Edits to a nanobody against an archease domain-containing protein

The starting design was a 120-residue nanobody that sat across strands and helices of an archease domain-containing protein. All structures and changes in binding described here were computed, not measured.

Target sequence: MKYKVIDVAGDVGIRAEGASLEECFINSAFGLYSLITDLAQIEPAEEIEIIINEDNLENMLVSFLNELIFQFDTYGFLGKAISIEIKDNYLTARIKGEKFNPEKHERKLLVKAATYHNLVLKQEDSFWIAEIIFDI

Starting nanobody: EVQLVESGGGLVQAGGSLRLSCAASGFAVSDYLMDWYRQAPGKQRVVVASIEKFGYPAYSNSVKGRFTISRDNAKNTVYLQMNSLKPEDTAVYYCAALGLIGAPGGYDYWGQGTQVTVSS

Computed backbone of the complex, before any changes:
Amino acid sequence: MKYKVIDVAGDVGIRAEGASLEECFINSAFGLYSLITDLAQIEPAEEIEIIINEDNLENMLVSFLNELIFQFDTYGFLGKAISIEIKDNYLTARIKGEKFNPEKHERKLLVKAATYHNLVLKQEDSFWIAEIIFDI
Amino acid sequence: EVQLVESGGGLVQAGGSLRLSCAASGFAVSDYLMDWYRQAPGKQRVVVASIEKFGYPAYSNSVKGRFTISRDNAKNTVYLQMNSLKPEDTAVYYCAALGLIGAPGGYDYWGQGTQVTVSS
Repeated sequence: MKYKVIDVAGDVGIRAEGASLEECFINSAFGLYSLITDLAQIEPAEEIEIIINEDNLENMLVSFLNELIFQFDTYGFLGKAISIEIKDNYLTARIKGEKFNPEKHERKLLVKAATYHNLVLKQEDSFWIAEIIFDI
Repeated sequence: EVQLVESGGGLVQAGGSLRLSCAASGFAVSDYLMDWYRQAPGKQRVVVASIEKFGYPAYSNSVKGRFTISRDNAKNTVYLQMNSLKPEDTAVYYCAALGLIGAPGGYDYWGQGTQVTVSS
């Protein structure tokens, strides 16, 4: 997995990389989940499907991460295996995971939102890079 | 034409090993979330392992540490290496390719299954 937690002037964020745009989005999602819980404890038992329609890639990334936050806050969903296709202003994701269970899963940070603050999404040579600051 | 063909099932004693293969045609396994499911008699079909298109694996707790999912893109084949087999692992094992809306094929594809029987 190609992500890490970053600190930008006291704010918590993640940096993710990928050889493709889709891989970069997947690693951004893993970065988000790593702030919420221990990824090793999540099983691929259930699945959800997400469709995002946005007119640029930065909005698409923020909307995608905020949808994942919503799915966790509302339904307790934690993702483990993620498939993404980005085409014609649409992101379609199919995610296998499970519902949060306090007997099994550690609760780390409360993540309220992915933000546009110091947002980075760019392609350098053959790699995509994303940096996202979260509202905690 | 899209097709998934499982092979490698059989009868094995507890503690033994088997390697299942899922040969795909009509699409590239590297483009899909590929799953192994199993269904024991009288039970619901449940996931055992997943491998996403960038090669990251995930496992159910019942098989973690004993089973390994892998993929050979050149052979367009997904594998399930099953070690330390238990009678509870007895089931029909299915390979599945999970599609996305709007992609070629657009929906899930399933193999016909291969029987694994683990005797005590």

Residues are numbered sequentially along each chain, without an antibody numbering scheme. Of the nanobody's three binding loops, CDR1 faced the target's Lys96, CDR2 reached the helix bearing target Glu22, Glu23 and Ile26, and CDR3 lay on the strands around target Arg94. The framework added contacts with the target's Ala40, Glu43, Pro44 and Lys96. Each variant was made from, and compared with, the best design so far, called the reference.

The first variant carried Leu100Tyr in CDR3, where leucine rested against target Glu85, Ala93 and Arg94. Computed binding went down, and the starting design remained the reference. No reliable placement emerged for the variant, but a rigid aromatic ring may have fitted this strand surface less well than a branched aliphatic chain.

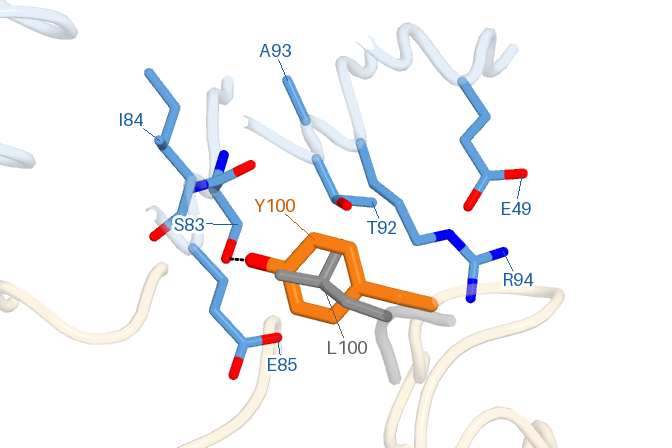
Leu100Tyr is shown near target Glu85, Ala93 and Arg94, with the old side chain gray, the new one orange and target residues blue. In every panel, a dashed line is a polar contact in that particular model; the text counts only contacts that most of the models share.

Leu33Pro and Asp35Glu came together in CDR1. Both original residues touched target Lys96, the aspartate through a salt bridge. The pair scored far below the reference, and its position on the target was uncertain. Proline may have distorted the backbone, or the longer glutamate may have misplaced the charge.

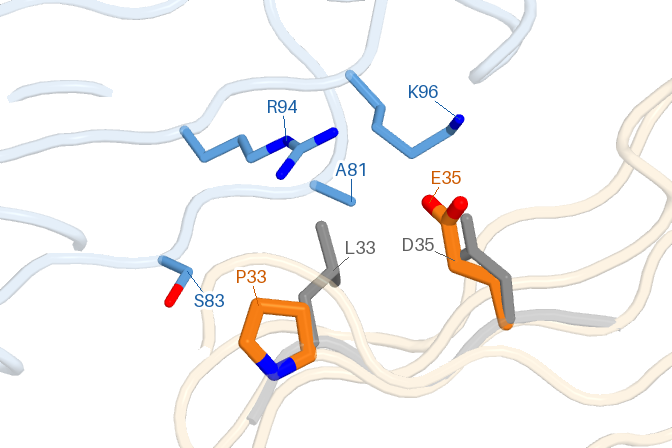
Leu33Pro and Asp35Glu are overlaid on the earlier pose beside target Ala81, Ser83, Arg94 and Lys96.

Leu33Met changed only the leucine that lay against target Lys96. Computed binding went up sharply, and this variant became the reference. Methionine kept that contact and also reached target Ala81, Ile82 and Ser83. Its longer, flexible side chain probably filled space over the strands that leucine had left open.

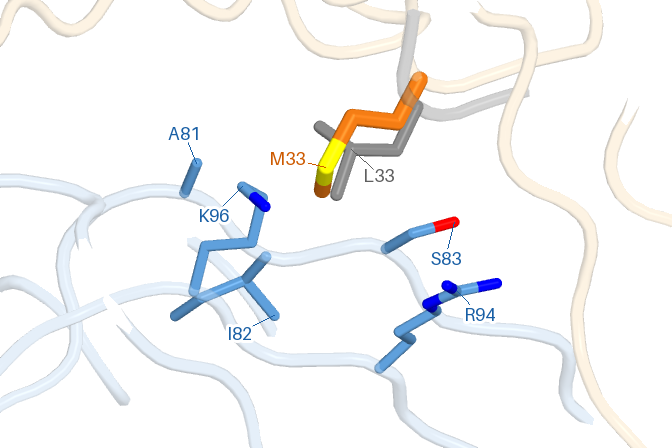
Leu33Met is shown with target Ala81, Ile82, Ser83 and Lys96.

The next variant combined Phe54Asn in CDR2 with Ala103Asn in CDR3. The phenylalanine lay against target Glu22, Glu23 and Ile26, while the alanine only grazed target Glu85. It scored far below the reference and could not be placed with confidence. A small polar amide would cover the helix poorly compared with a ring, although either edit could have contributed.

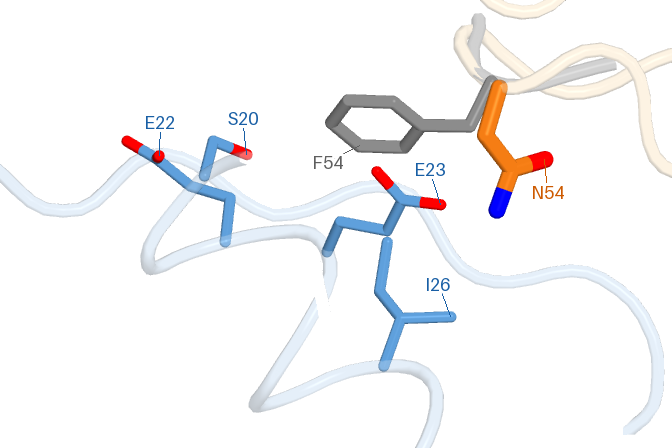
Phe54Asn is overlaid on the earlier pose near target Glu22, Glu23 and Ile26.

Ser50Lys and Tyr56Asp both altered CDR2. The serine made marginal contact with target Pro44, Ala81 and Lys96. In the current reference, the tyrosine hydrogen-bonded to target Glu23 and Asn27 and leaned on Ile26 and Phe30. Computed binding fell steeply, with no dependable pose. Aspartate may have been repelled by target Glu23, and lysine may have been unwelcome near the positive charge of target Lys96.

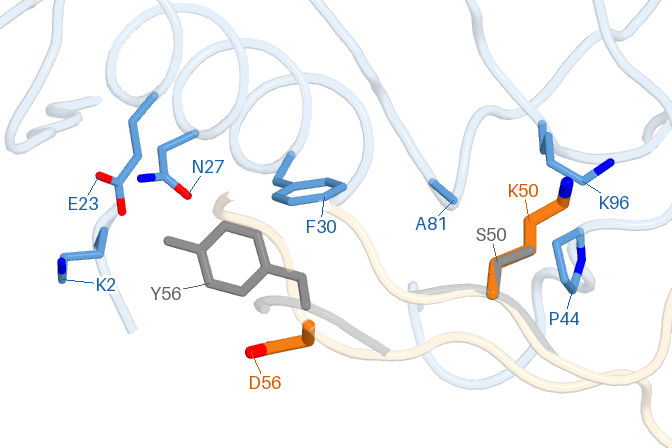
Ser50Lys and Tyr56Asp are overlaid on the earlier pose with target Glu23, Asn27, Phe30, Pro44 and Lys96.

Glu52Met and Tyr56Lys replaced that same tyrosine and a CDR2 glutamate that brushed target Ile26, Phe30, Ala81 and Ile82. This variant scored far below the reference, and its contacts were unresolved. Lysine could in principle pair with target Glu23, but it lacks a flat ring to lay against the helix. That loss is a plausible cause, though inseparable here from the edit at position 52.

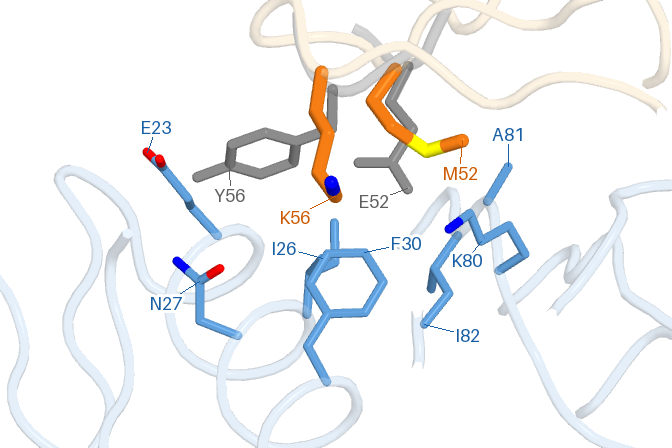
Glu52Met and Tyr56Lys are overlaid on the earlier pose near target Glu23, Ile26, Phe30 and Ile82.

Leu100Arg exchanged the CDR3 leucine, which now touched target Ser83, Glu85, Ala93 and Arg94. Computed binding dropped a long way, leaving no trustworthy arrangement. Any attraction to target Glu85 was perhaps outweighed by poorer nonpolar packing and repulsion from target Arg94.

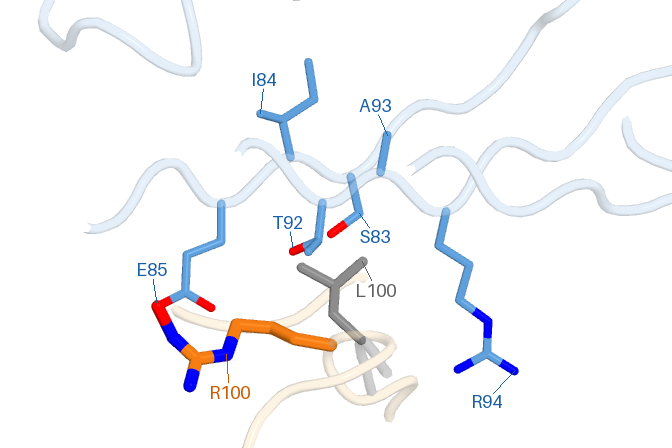
Leu100Arg is shown among target Ser83, Glu85, Ala93 and Arg94.

One position along, Ile101Pro replaced an isoleucine that rested on target Glu49. The variant scored far below the reference and had no well-defined pose. Proline restricts the backbone and removes an amide hydrogen, which may have disfavored the bound shape of CDR3 in this sequence.

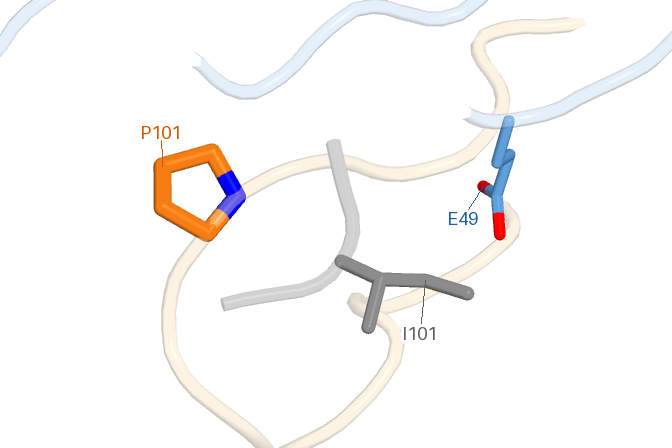
Ile101Pro is overlaid on the earlier pose beside target Glu49.

Ile101Pro was then paired with Gly102Arg, at a glycine with no steady target contact. Computed binding went up, and both edits joined Met33 in the reference. Pro101 touched target Glu49 and Thr92, while Arg102 lay against target Ile51. Adding the arginine had thus more than reversed the cost of the proline, perhaps by extending the contact surface or changing the loop's preferred shape. Gly102Arg was not tried alone, so whether the proline helped remained unknown.

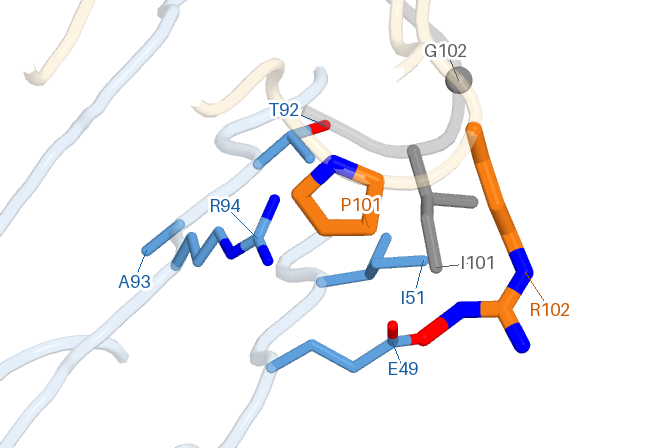
Ile101Pro and Gly102Arg are shown with target Glu49, Ile51 and Thr92.

Gly99Leu and Arg102Leu followed in CDR3, where the glycine made a backbone hydrogen bond to target Arg94 and the arginine touched target Ile51. Together they scored far below the reference. The hydrogen bond survived and Leu102 contacted target Ile51 and Thr92, but the nanobody's Leu100 lost touch with target Ala93. These modest shifts did not explain so large a drop; strain from replacing glycine is one possibility.

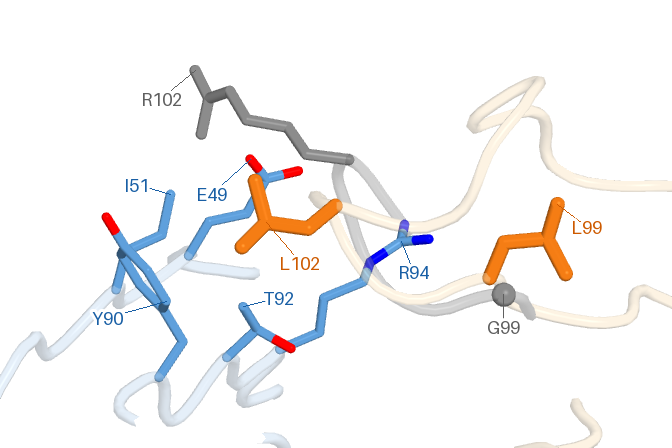
Gly99Leu and Arg102Leu are shown near target Ile51, Thr92 and Arg94.

Back in CDR2, Ser50Gly accompanied Tyr56Asp. The serine still only skimmed the target, while the tyrosine held its helix contacts and also touched target Met1. Computed binding went down heavily, and the pose was uncertain. Aspartate at position 56 had now fared badly with two different partners, which pointed toward loss of the tyrosine without isolating it.

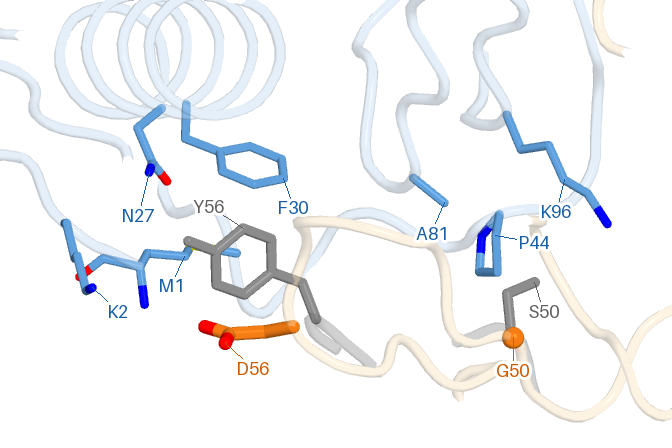
Ser50Gly and Tyr56Asp are overlaid on the earlier pose with target Met1, Asn27, Phe30 and Pro44.

Pro57Glu and Ala103Arg changed a CDR2 proline with no steady target contact and the CDR3 alanine that just reached target Glu85. This variant scored above the reference, and both edits were carried forward. Glu57 made no steady contact either, whereas Arg103 formed a salt bridge with target Glu85, despite lying near the like charge of target Lys87. The bridge offers a likely explanation, but an effect of Glu57 on the loop could not be excluded.

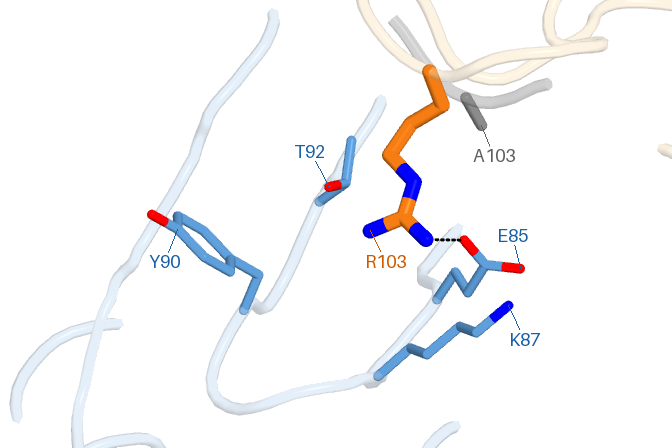
Ala103Arg is shown with target Glu85, Lys87, Tyr90 and Thr92.

Next came Glu52Arg and Gly99Phe, at the glutamate lightly touching target Ile82 and the glycine bonded to target Arg94. Computed binding fell far, and the complex could not be modelled reliably. The charge reversal may have been unfavorable near the target's lysines, or the bulky ring may have disturbed CDR3.

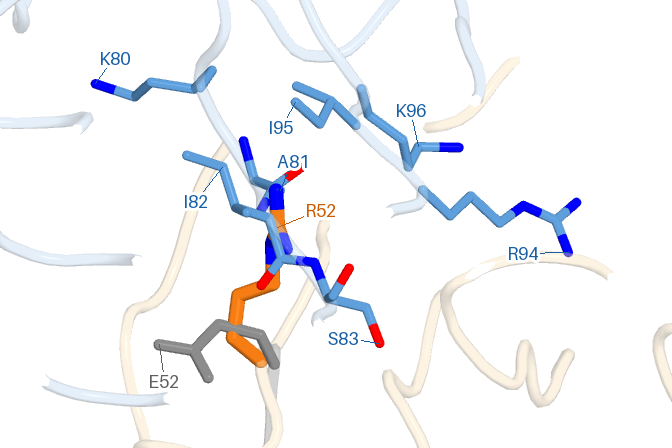
Glu52Arg is overlaid on the earlier pose near target Lys80, Ile82, Arg94 and Lys96.

Phe54Arg, on its own, replaced the CDR2 ring lying on target Glu22, Glu23 and Ile26. It scored far below the reference, with no clear placement. Although two glutamates might seem to invite a positive charge, the result suggested that this patch favored nonpolar packing against the isoleucine and the glutamates' carbon chains.

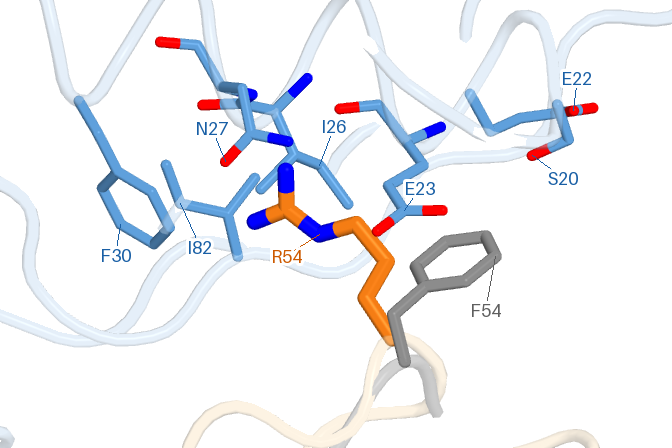
Phe54Arg is overlaid on the earlier pose beside target Glu22, Glu23 and Ile26.

Gly99Gln and Leu100Arg altered adjacent CDR3 residues that both met target Arg94, the leucine also covering target Ser83, Glu85, Thr92 and Ala93. There was a large fall in computed binding, and new contacts could not be assigned. Leu100Arg had already been costly alone, so this said little about glutamine at position 99.

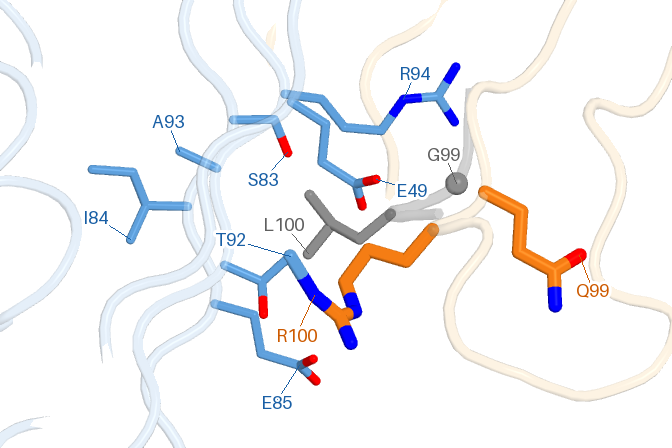
Gly99Gln and Leu100Arg are shown with target Ser83, Glu85, Thr92 and Arg94.

Tyr56Met and Ala58Phe replaced the CDR2 tyrosine on the helix and an alanine tucked against target Pro44 and Lys80. The pair scored far below the reference and gave no convincing pose. Methionine could not supply the tyrosine's hydroxyl for hydrogen bonding, and phenylalanine may have been too large for the alanine's place.

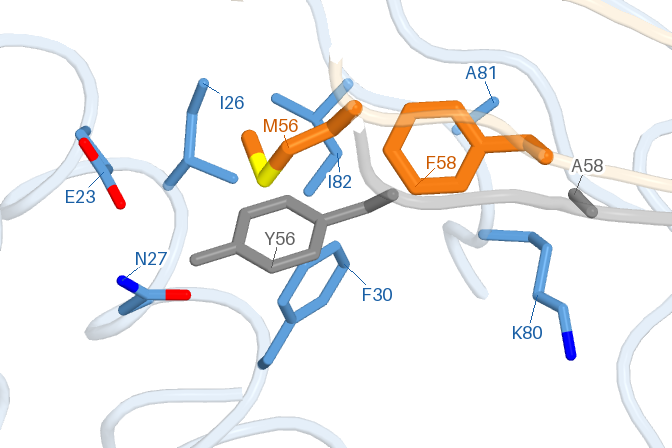
Tyr56Met and Ala58Phe are shown near target Glu23, Asn27, Phe30 and Lys80.

Leu98Gln changed a CDR3 leucine that lay against target Arg94. Computed binding went down, so the reference stood. Glutamine kept that contact and added hydrogen bonds to target Glu47 and Ser83, while the nanobody's Leu100 lost its contact with target Ala93. The new bonds may not have repaid the cost of stripping water from an amide and loosening nearby packing.

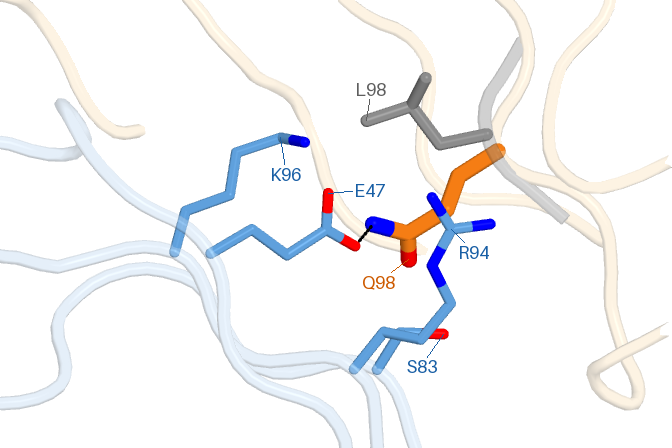
Leu98Gln is shown with target Glu47, Ser83, Arg94 and Lys96.

The best design overall carried Leu33Met, Pro57Glu, Ile101Pro, Gly102Arg and Ala103Arg. It scored far above the start, and its interface was predicted with confidence.

Final nanobody: EVQLVESGGGLVQAGGSLRLSCAASGFAVSDYMMDWYRQAPGKQRVVVASIEKFGYEAYSNSVKGRFTISRDNAKNTVYLQMNSLKPEDTAVYYCAALGLPRRPGGYDYWGQGTQVTVSS

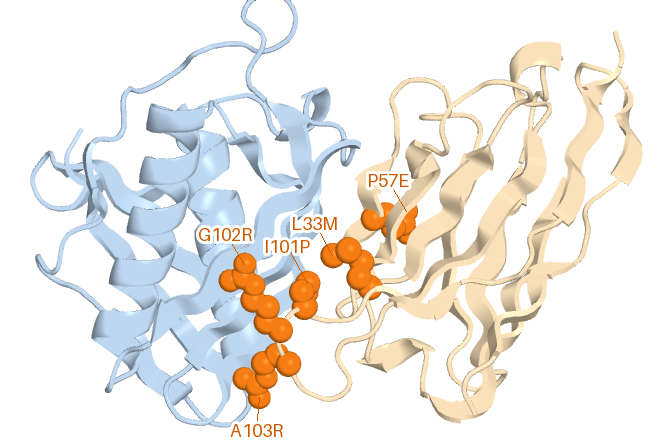
The whole final complex is shown with the target pale blue, the nanobody pale orange and side chains that differ from the start as orange spheres.

Against this target, the predictions favored a binder that covered both the strands and the neighboring helix with well-fitted, largely nonpolar side chains. On the strands, that meant methionine at binder position 33, reaching target Ala81 through Ser83, and leucines at 98 and 100 around target Arg94. On the helix, it meant phenylalanine at 54 and probably tyrosine at 56, whose ring and hydroxyl both made contacts, although it was only ever replaced alongside another edit. The favored CDR3 also paired Pro101 with Arg102, extending to target Ile51.

The best predicted interface placed its charges against specific partners: binder Asp35 with target Lys96, binder Asp108 with target Arg94, and binder Arg103 with target Glu85. Framework residues Tyr37, Asn61 and Lys64 supplied hydrogen bonds, though their importance went untested. The predictions argued against arginine at binder positions 54 or 100, tyrosine at 100, glutamine at 98, and proline at 101 with glycine still beside it. On the weaker evidence of paired edits, they also favored keeping the binder's Gly99 and Ala58 small and avoiding a charge at 56.